User: The target is a DUF771 domain-containing protein from Carnobacteriaceae, possibly just one domain of it, and the binder is an antibody Fv.

Target sequence: MQTLDIQVQVPEDHVLIKRTELDELKNNDLTGKVWEMKDLSQATRRSADWLKEYILYPYRSDLEAFVKYPRGKGDRWKFGAKQMSRWLEDHLEEVM

Starting Fv: VH: QVQLVQSGAEVKKPGSSVKVSCKASGYTITESLMHWVRQAPGQGLEWIGYILPEEDAIEYNQKFKDKATITADESTNTAYMELSSLRSEDTAVYYCARFALRTSYWGQGTLVTVSS VL: DIQMTQSPSTLSASVGDRVTITCSASSSVDVLHWYQQKPGKAPKLLIYTTSKLASGVPARFSGSGSGTEFTLTISSLQPDDFATYYCHQFQSSPLTFGQGTKVEVK

Where does the antibody sit?

Expert: It covers the target's helical Asp49, Trp50, Lys52, Glu53 and Tyr54, with Arg45, Arg46, Tyr57, Arg60 and Glu94 around them. Numbering runs sequentially along each chain. Every structure and outcome here is a computed prediction, not a laboratory measurement.

User: What does heavy-chain p.Glu31Tyr + p.Glu55Leu do?

Expert: Predicted binding is weaker, so the starting design stays. Glu31 in CDR-H1 gives up its salt bridge to target Arg60. In CDR-H2, Leu55 rests on target Arg71, whereas glutamate paired with target Lys52 and hydrogen-bonded to Tyr57 and Trp77. Either loss could be responsible.

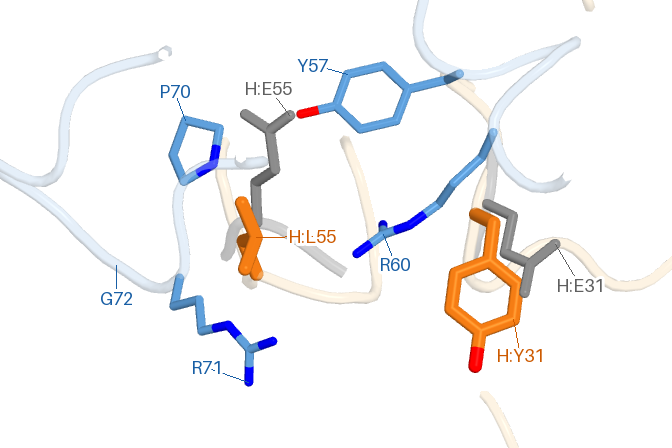
Heavy-chain p.Glu31Tyr + p.Glu55Leu near target Tyr57, Arg60 and Arg71, with old side chains gray (overlaid on the new pose), new ones orange and target residues blue. Dashes in these pictures mark polar contacts in a single prediction; the discussion ignores those that don't recur across predictions.

User: And heavy-chain p.Ala100Phe with light-chain p.His33Trp + p.Thr49Trp?

Expert: This is predicted to be strongly deleterious and is dropped. Light-chain His33 hydrogen-bonded to target Trp50, while the other positions only grazed the target. The variant has no reliable placement; the added bulk may crowd the interface.

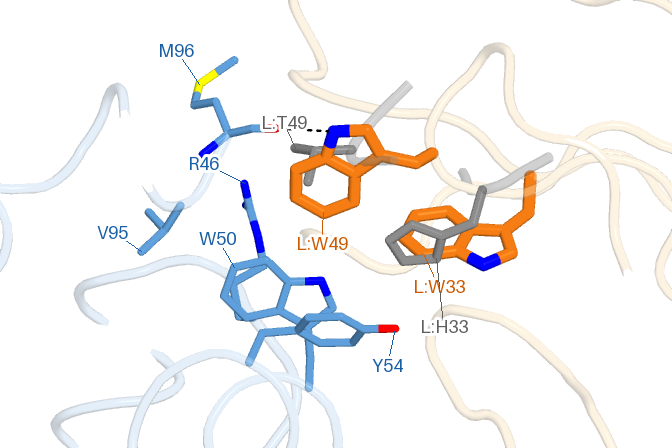
Light-chain p.His33Trp + p.Thr49Trp near target Arg46, Trp50 and Met96.

User: What about heavy-chain p.Phe99Arg alone?

Expert: Predicted binding weakens, and the start remains the best design so far. Phe99 in CDR-H3 lay against target Glu53 and Tyr54. Arginine could in principle pair with that glutamate, but no dependable pose emerges to explain the result.

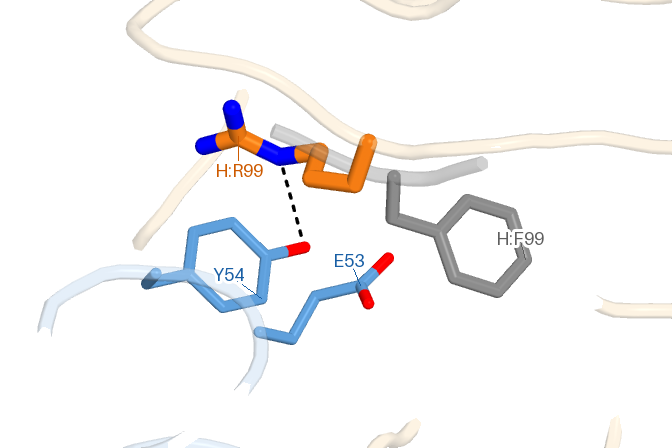
Heavy-chain p.Phe99Arg beside target Glu53 and Tyr54.

User: How does heavy-chain p.Glu54His + p.Phe99Ala fare?

Expert: It is predicted to be neutral and is not kept. His54 in CDR-H2 only brushes target Arg71, losing glutamate's bridge to Arg60, and Ala99 retains target Glu53 but not Tyr54. Heavy-chain Glu55 switches from target Lys52 to Arg60, perhaps compensating.

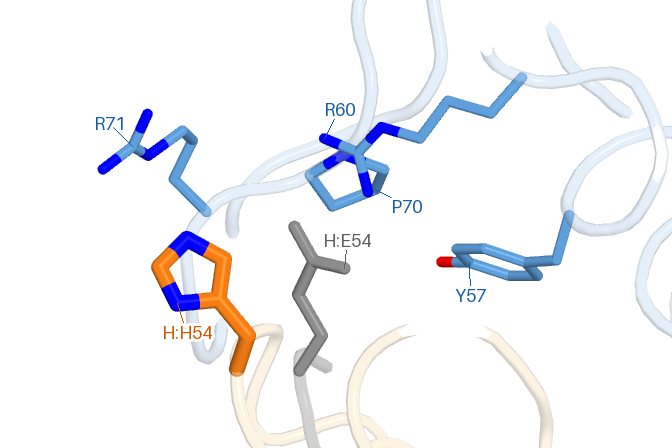
Heavy-chain p.Glu54His near target Tyr57, Arg60 and Arg71.

User: What happens with heavy-chain p.Leu33His plus light-chain p.Ser93Thr?

Expert: Predicted binding is stronger, making this the best design so far. His33 in CDR-H1 keeps leucine's packing against target Lys52 and Glu53 and adds a hydrogen bond to Glu53. Thr93 in CDR-L3 skims target Asp49, where serine had no steady contact. The histidine looks the likelier contributor, but this round cannot separate them.

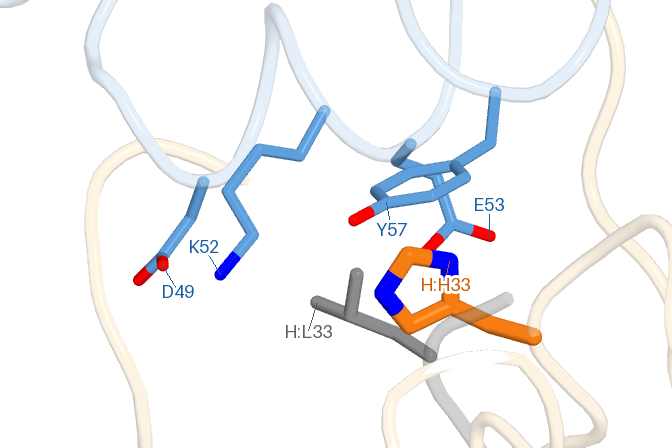
Heavy-chain p.Leu33His among target Asp49, Lys52 and Glu53.

User: From there, heavy-chain p.His33Gln + p.His35Tyr with light-chain p.Phe90Ser?

Expert: Predicted binding is much weaker, so these are discarded. Both histidines hydrogen-bonded to target Glu53, and Phe90 in CDR-L3 covered target Asp49, Trp50, Glu53 and Tyr54. No trustworthy pose remains, plausibly because so much central contact changes at once.

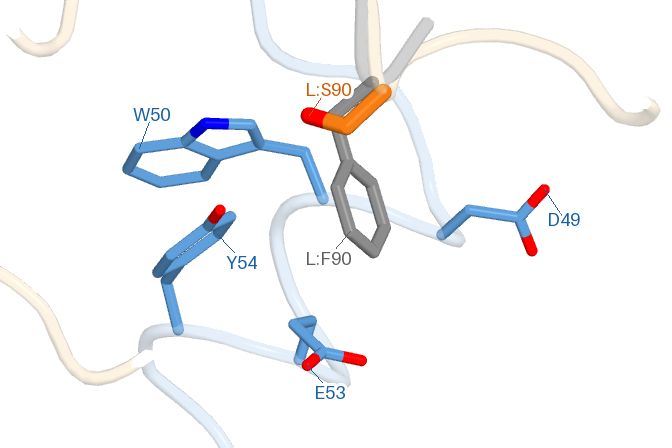
Light-chain p.Phe90Ser, overlaid on the earlier design's pose, with target Asp49, Trp50, Glu53 and Tyr54.

User: And heavy-chain p.His33Phe?

Expert: This replacement is predicted to be beneficial and joins the best design so far. Phenylalanine gives up the hydrogen bond to target Glu53 but still lies against Lys52 and Glu53, while heavy-chain Glu31 regains a bridge to target Arg60 lost in the histidine design. A broad nonpolar ring may suit the carbon stems of those charged side chains.

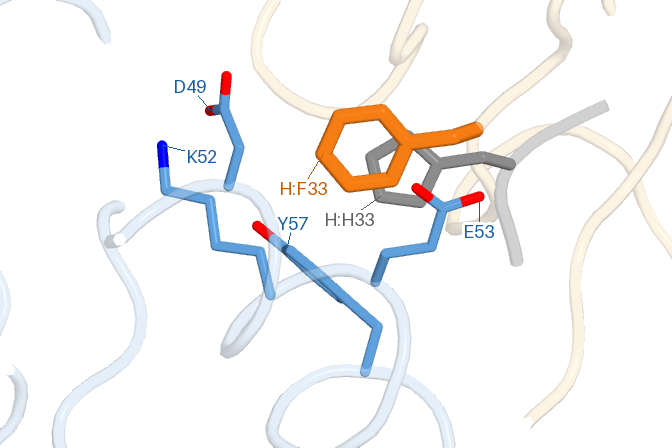
Heavy-chain p.His33Phe beside target Lys52 and Glu53.

User: What of heavy-chain p.Glu31Thr + p.Phe33Leu with light-chain p.Val31Tyr?

Expert: The set is predicted to be highly deleterious and is left behind. It removes the heavy-chain acid facing target Arg60 and the ring over Lys52 and Glu53, and enlarges the CDR-L1 valine that sat against target Arg46 and Trp50. Without a credible pose, the cause stays unresolved.

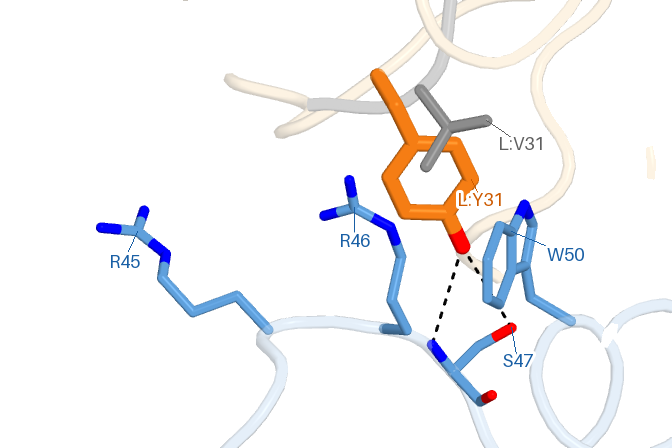
Light-chain p.Val31Tyr near target Arg46 and Trp50.

User: How about heavy-chain p.Phe33His with light-chain p.Phe90Leu?

Expert: Predicted binding is weaker, so both phenylalanines stay. His33 keeps the packing and hydrogen-bonds to target Asp49, but histidine has already trailed phenylalanine here. Leu90 holds only target Tyr54, releasing Asp49, Trp50 and Glu53, which may add to the cost.

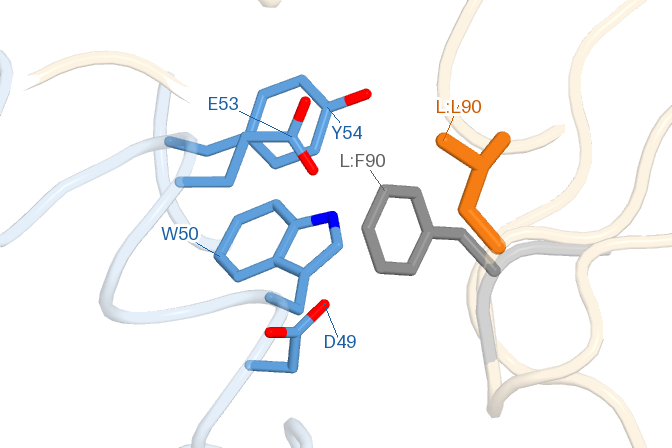
Light-chain p.Phe90Leu with target Asp49, Trp50, Glu53 and Tyr54.

User: What does light-chain p.Val31Asp do by itself?

Expert: It makes predicted binding far weaker, and valine is retained. Aspartate forms a salt bridge with target Arg46 but loses valine's packing on Arg46 and Trp50. Stripping water from a charge beside the tryptophan may cost more than the bridge returns.

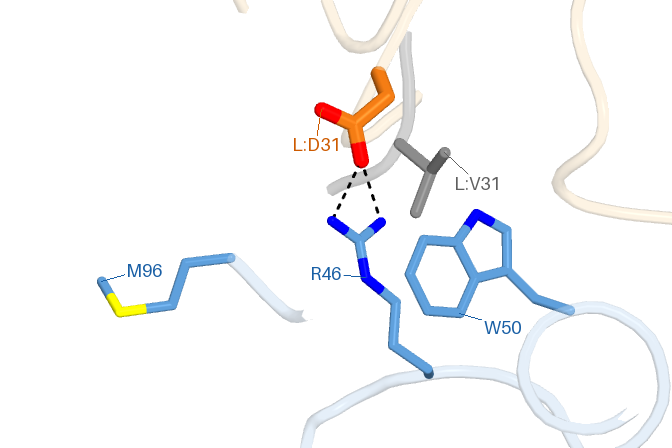
Light-chain p.Val31Asp near target Arg46 and Trp50.

User: And heavy-chain p.Glu31Tyr + p.Phe33Asn + p.Arg102Lys?

Expert: Together they are predicted to be severely deleterious, and none is kept. Tyr31 loses the bridge to target Arg60. Asn33 hydrogen-bonds to target Glu53 but leaves Lys52, and Lys102 in CDR-H3, like the arginine in this background, makes only glancing contact with target Glu94. Light-chain Asp30 also loses its bridge to target Arg45, so the damage may be spread out.

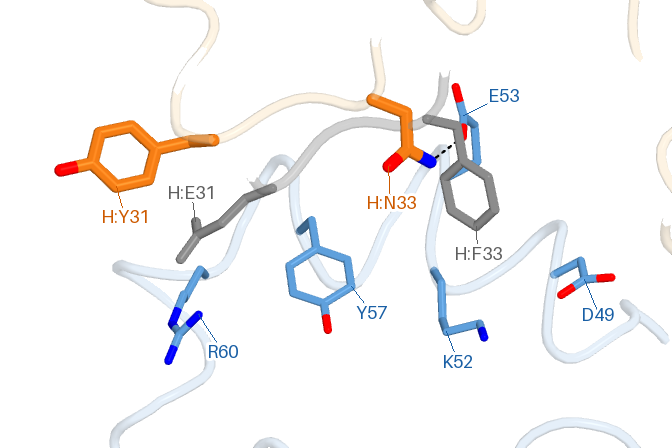
Heavy-chain p.Glu31Tyr + p.Phe33Asn near target Lys52, Glu53, Tyr57 and Arg60.

User: What comes of heavy-chain p.Glu31His + p.Leu101Pro?

Expert: Weaker predicted binding, leaving the best design so far unchanged. His31 merely grazes target Tyr57 and Arg60, without the salt bridge. Pro101 meets target Pro58 instead of leucine's partners, Tyr54 and Glu94, and its rigid backbone may reshape CDR-H3.

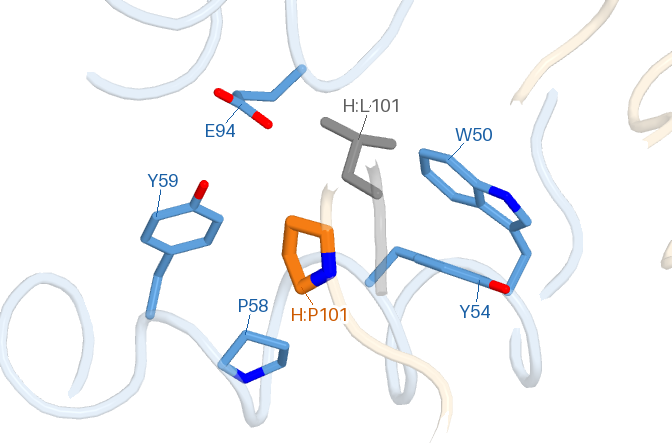
Heavy-chain p.Leu101Pro near target Tyr54, Pro58 and Glu94.

User: And heavy-chain p.Phe33Leu on its own?

Expert: It is predicted to be deleterious, so phenylalanine stays. Leucine touches the same target Lys52 and Glu53, but heavy-chain Glu31 and Glu55 stop packing against target Tyr57. The contacts explain little directly; the ring may fill the space better and steady its neighbors.

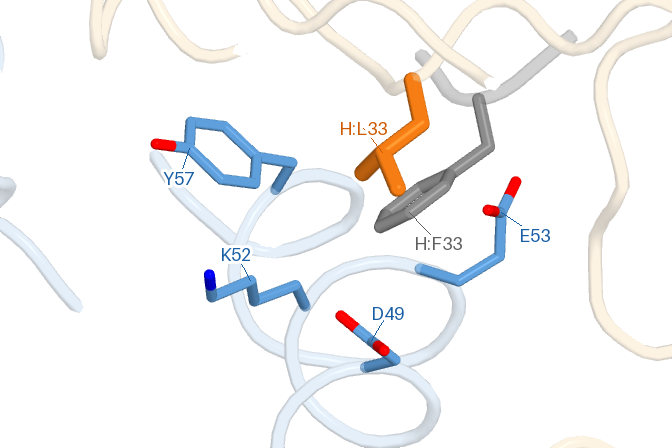
Heavy-chain p.Phe33Leu near target Lys52, Glu53 and Tyr57.

User: What about heavy-chain p.Glu54Phe + p.Phe99Arg + p.Ala100Leu?

Expert: Predicted binding is stronger, and all three enter the best design so far. Phe54 trades the bridge to target Arg60 for broad packing across Tyr57, Arg60, Tyr69, Pro70 and Arg71, whose rings and long side chains suit an aromatic partner. Arg99 preserves contact with target Glu53 and Tyr54, adding a salt bridge to the former and a hydrogen bond to the latter. Leu100 lightly touches target Tyr54 and, unlike alanine, Pro58. No single replacement can take the credit, and since Arg99 alone weakened the starting design's predicted binding, its value probably depends on its surroundings.

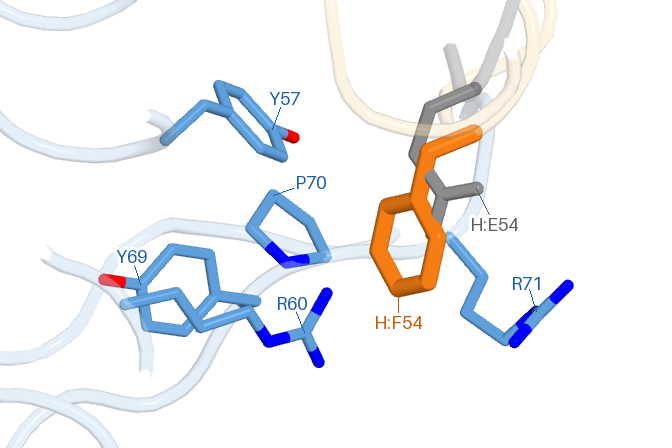
Heavy-chain p.Glu54Phe among target Tyr57, Arg60, Tyr69, Pro70 and Arg71.

User: And heavy-chain p.Glu31Phe + p.Ala57Lys?

Expert: Predicted binding is essentially unchanged, so the pair is not adopted. Phe31 keeps the packing on target Tyr57 and Arg60 without the salt bridge. Lys57 in CDR-H2, where alanine had no steady contact, pairs with target Asp49 but approaches the like-charged Lys52. Gains and losses may cancel.

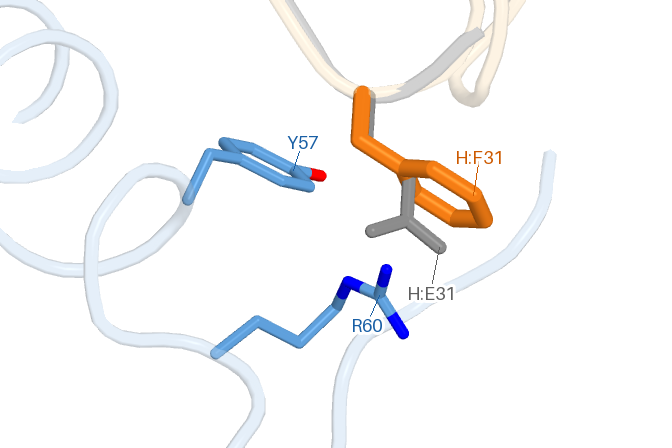
Heavy-chain p.Glu31Phe beside target Tyr57 and Arg60.

User: Which design is best overall, and what does this target want?

Expert: The best carries heavy-chain p.Leu33Phe + p.Glu54Phe + p.Phe99Arg + p.Ala100Leu and light-chain p.Ser93Thr. Its predicted binding is far stronger than the start's, with a confidently modelled interface.

Its sequence: VH: QVQLVQSGAEVKKPGSSVKVSCKASGYTITESFMHWVRQAPGQGLEWIGYILPFEDAIEYNQKFKDKATITADESTNTAYMELSSLRSEDTAVYYCARRLLRTSYWGQGTLVTVSS VL: DIQMTQSPSTLSASVGDRVTITCSASSSVDVLHWYQQKPGKAPKLLIYTTSKLASGVPARFSGSGSGTEFTLTISSLQPDDFATYYCHQFQSTPLTFGQGTKVEVK

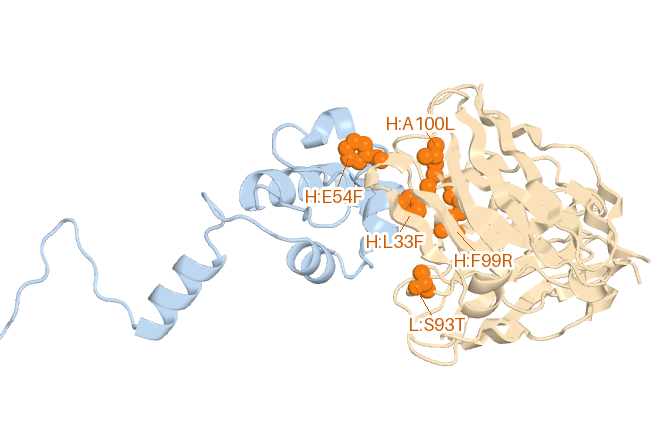
The whole final complex, with the target pale blue, the binder pale orange and side chains that differ from the start as orange spheres.

The predictions favor aromatic cover over the target's helix, from heavy-chain Phe33 on Lys52 and Glu53 and light-chain Phe90 on Trp50 and Tyr54. They also favor compact, nonpolar light-chain Val31 beside target Arg46. Heavy-chain Phe54 against the target's Tyr57 and Tyr69 patch and heavy-chain Arg99 at target Glu53 are supported only as a package with Leu100.

Heavy-chain His35 and Tyr50 supply hydrogen bonds to target Glu53 and Asp49, and heavy-chain Leu101 adds nonpolar contact with target Trp50 and Tyr54. Complementary charges complete the modelled interface: heavy-chain Glu31, Glu55 and Arg102 meet target Arg60, Lys52 and Glu94, and light-chain Asp30 meets target Arg45, though none is tested alone.

The predictions argue against an acid at light-chain 31, smaller or more polar residues at heavy-chain 33 and, less certainly, several bulky additions around target Trp50 and Tyr54 or shrinking light-chain Phe90. Above all, they disfavor giving up central packing merely to gain a salt bridge or hydrogen bond.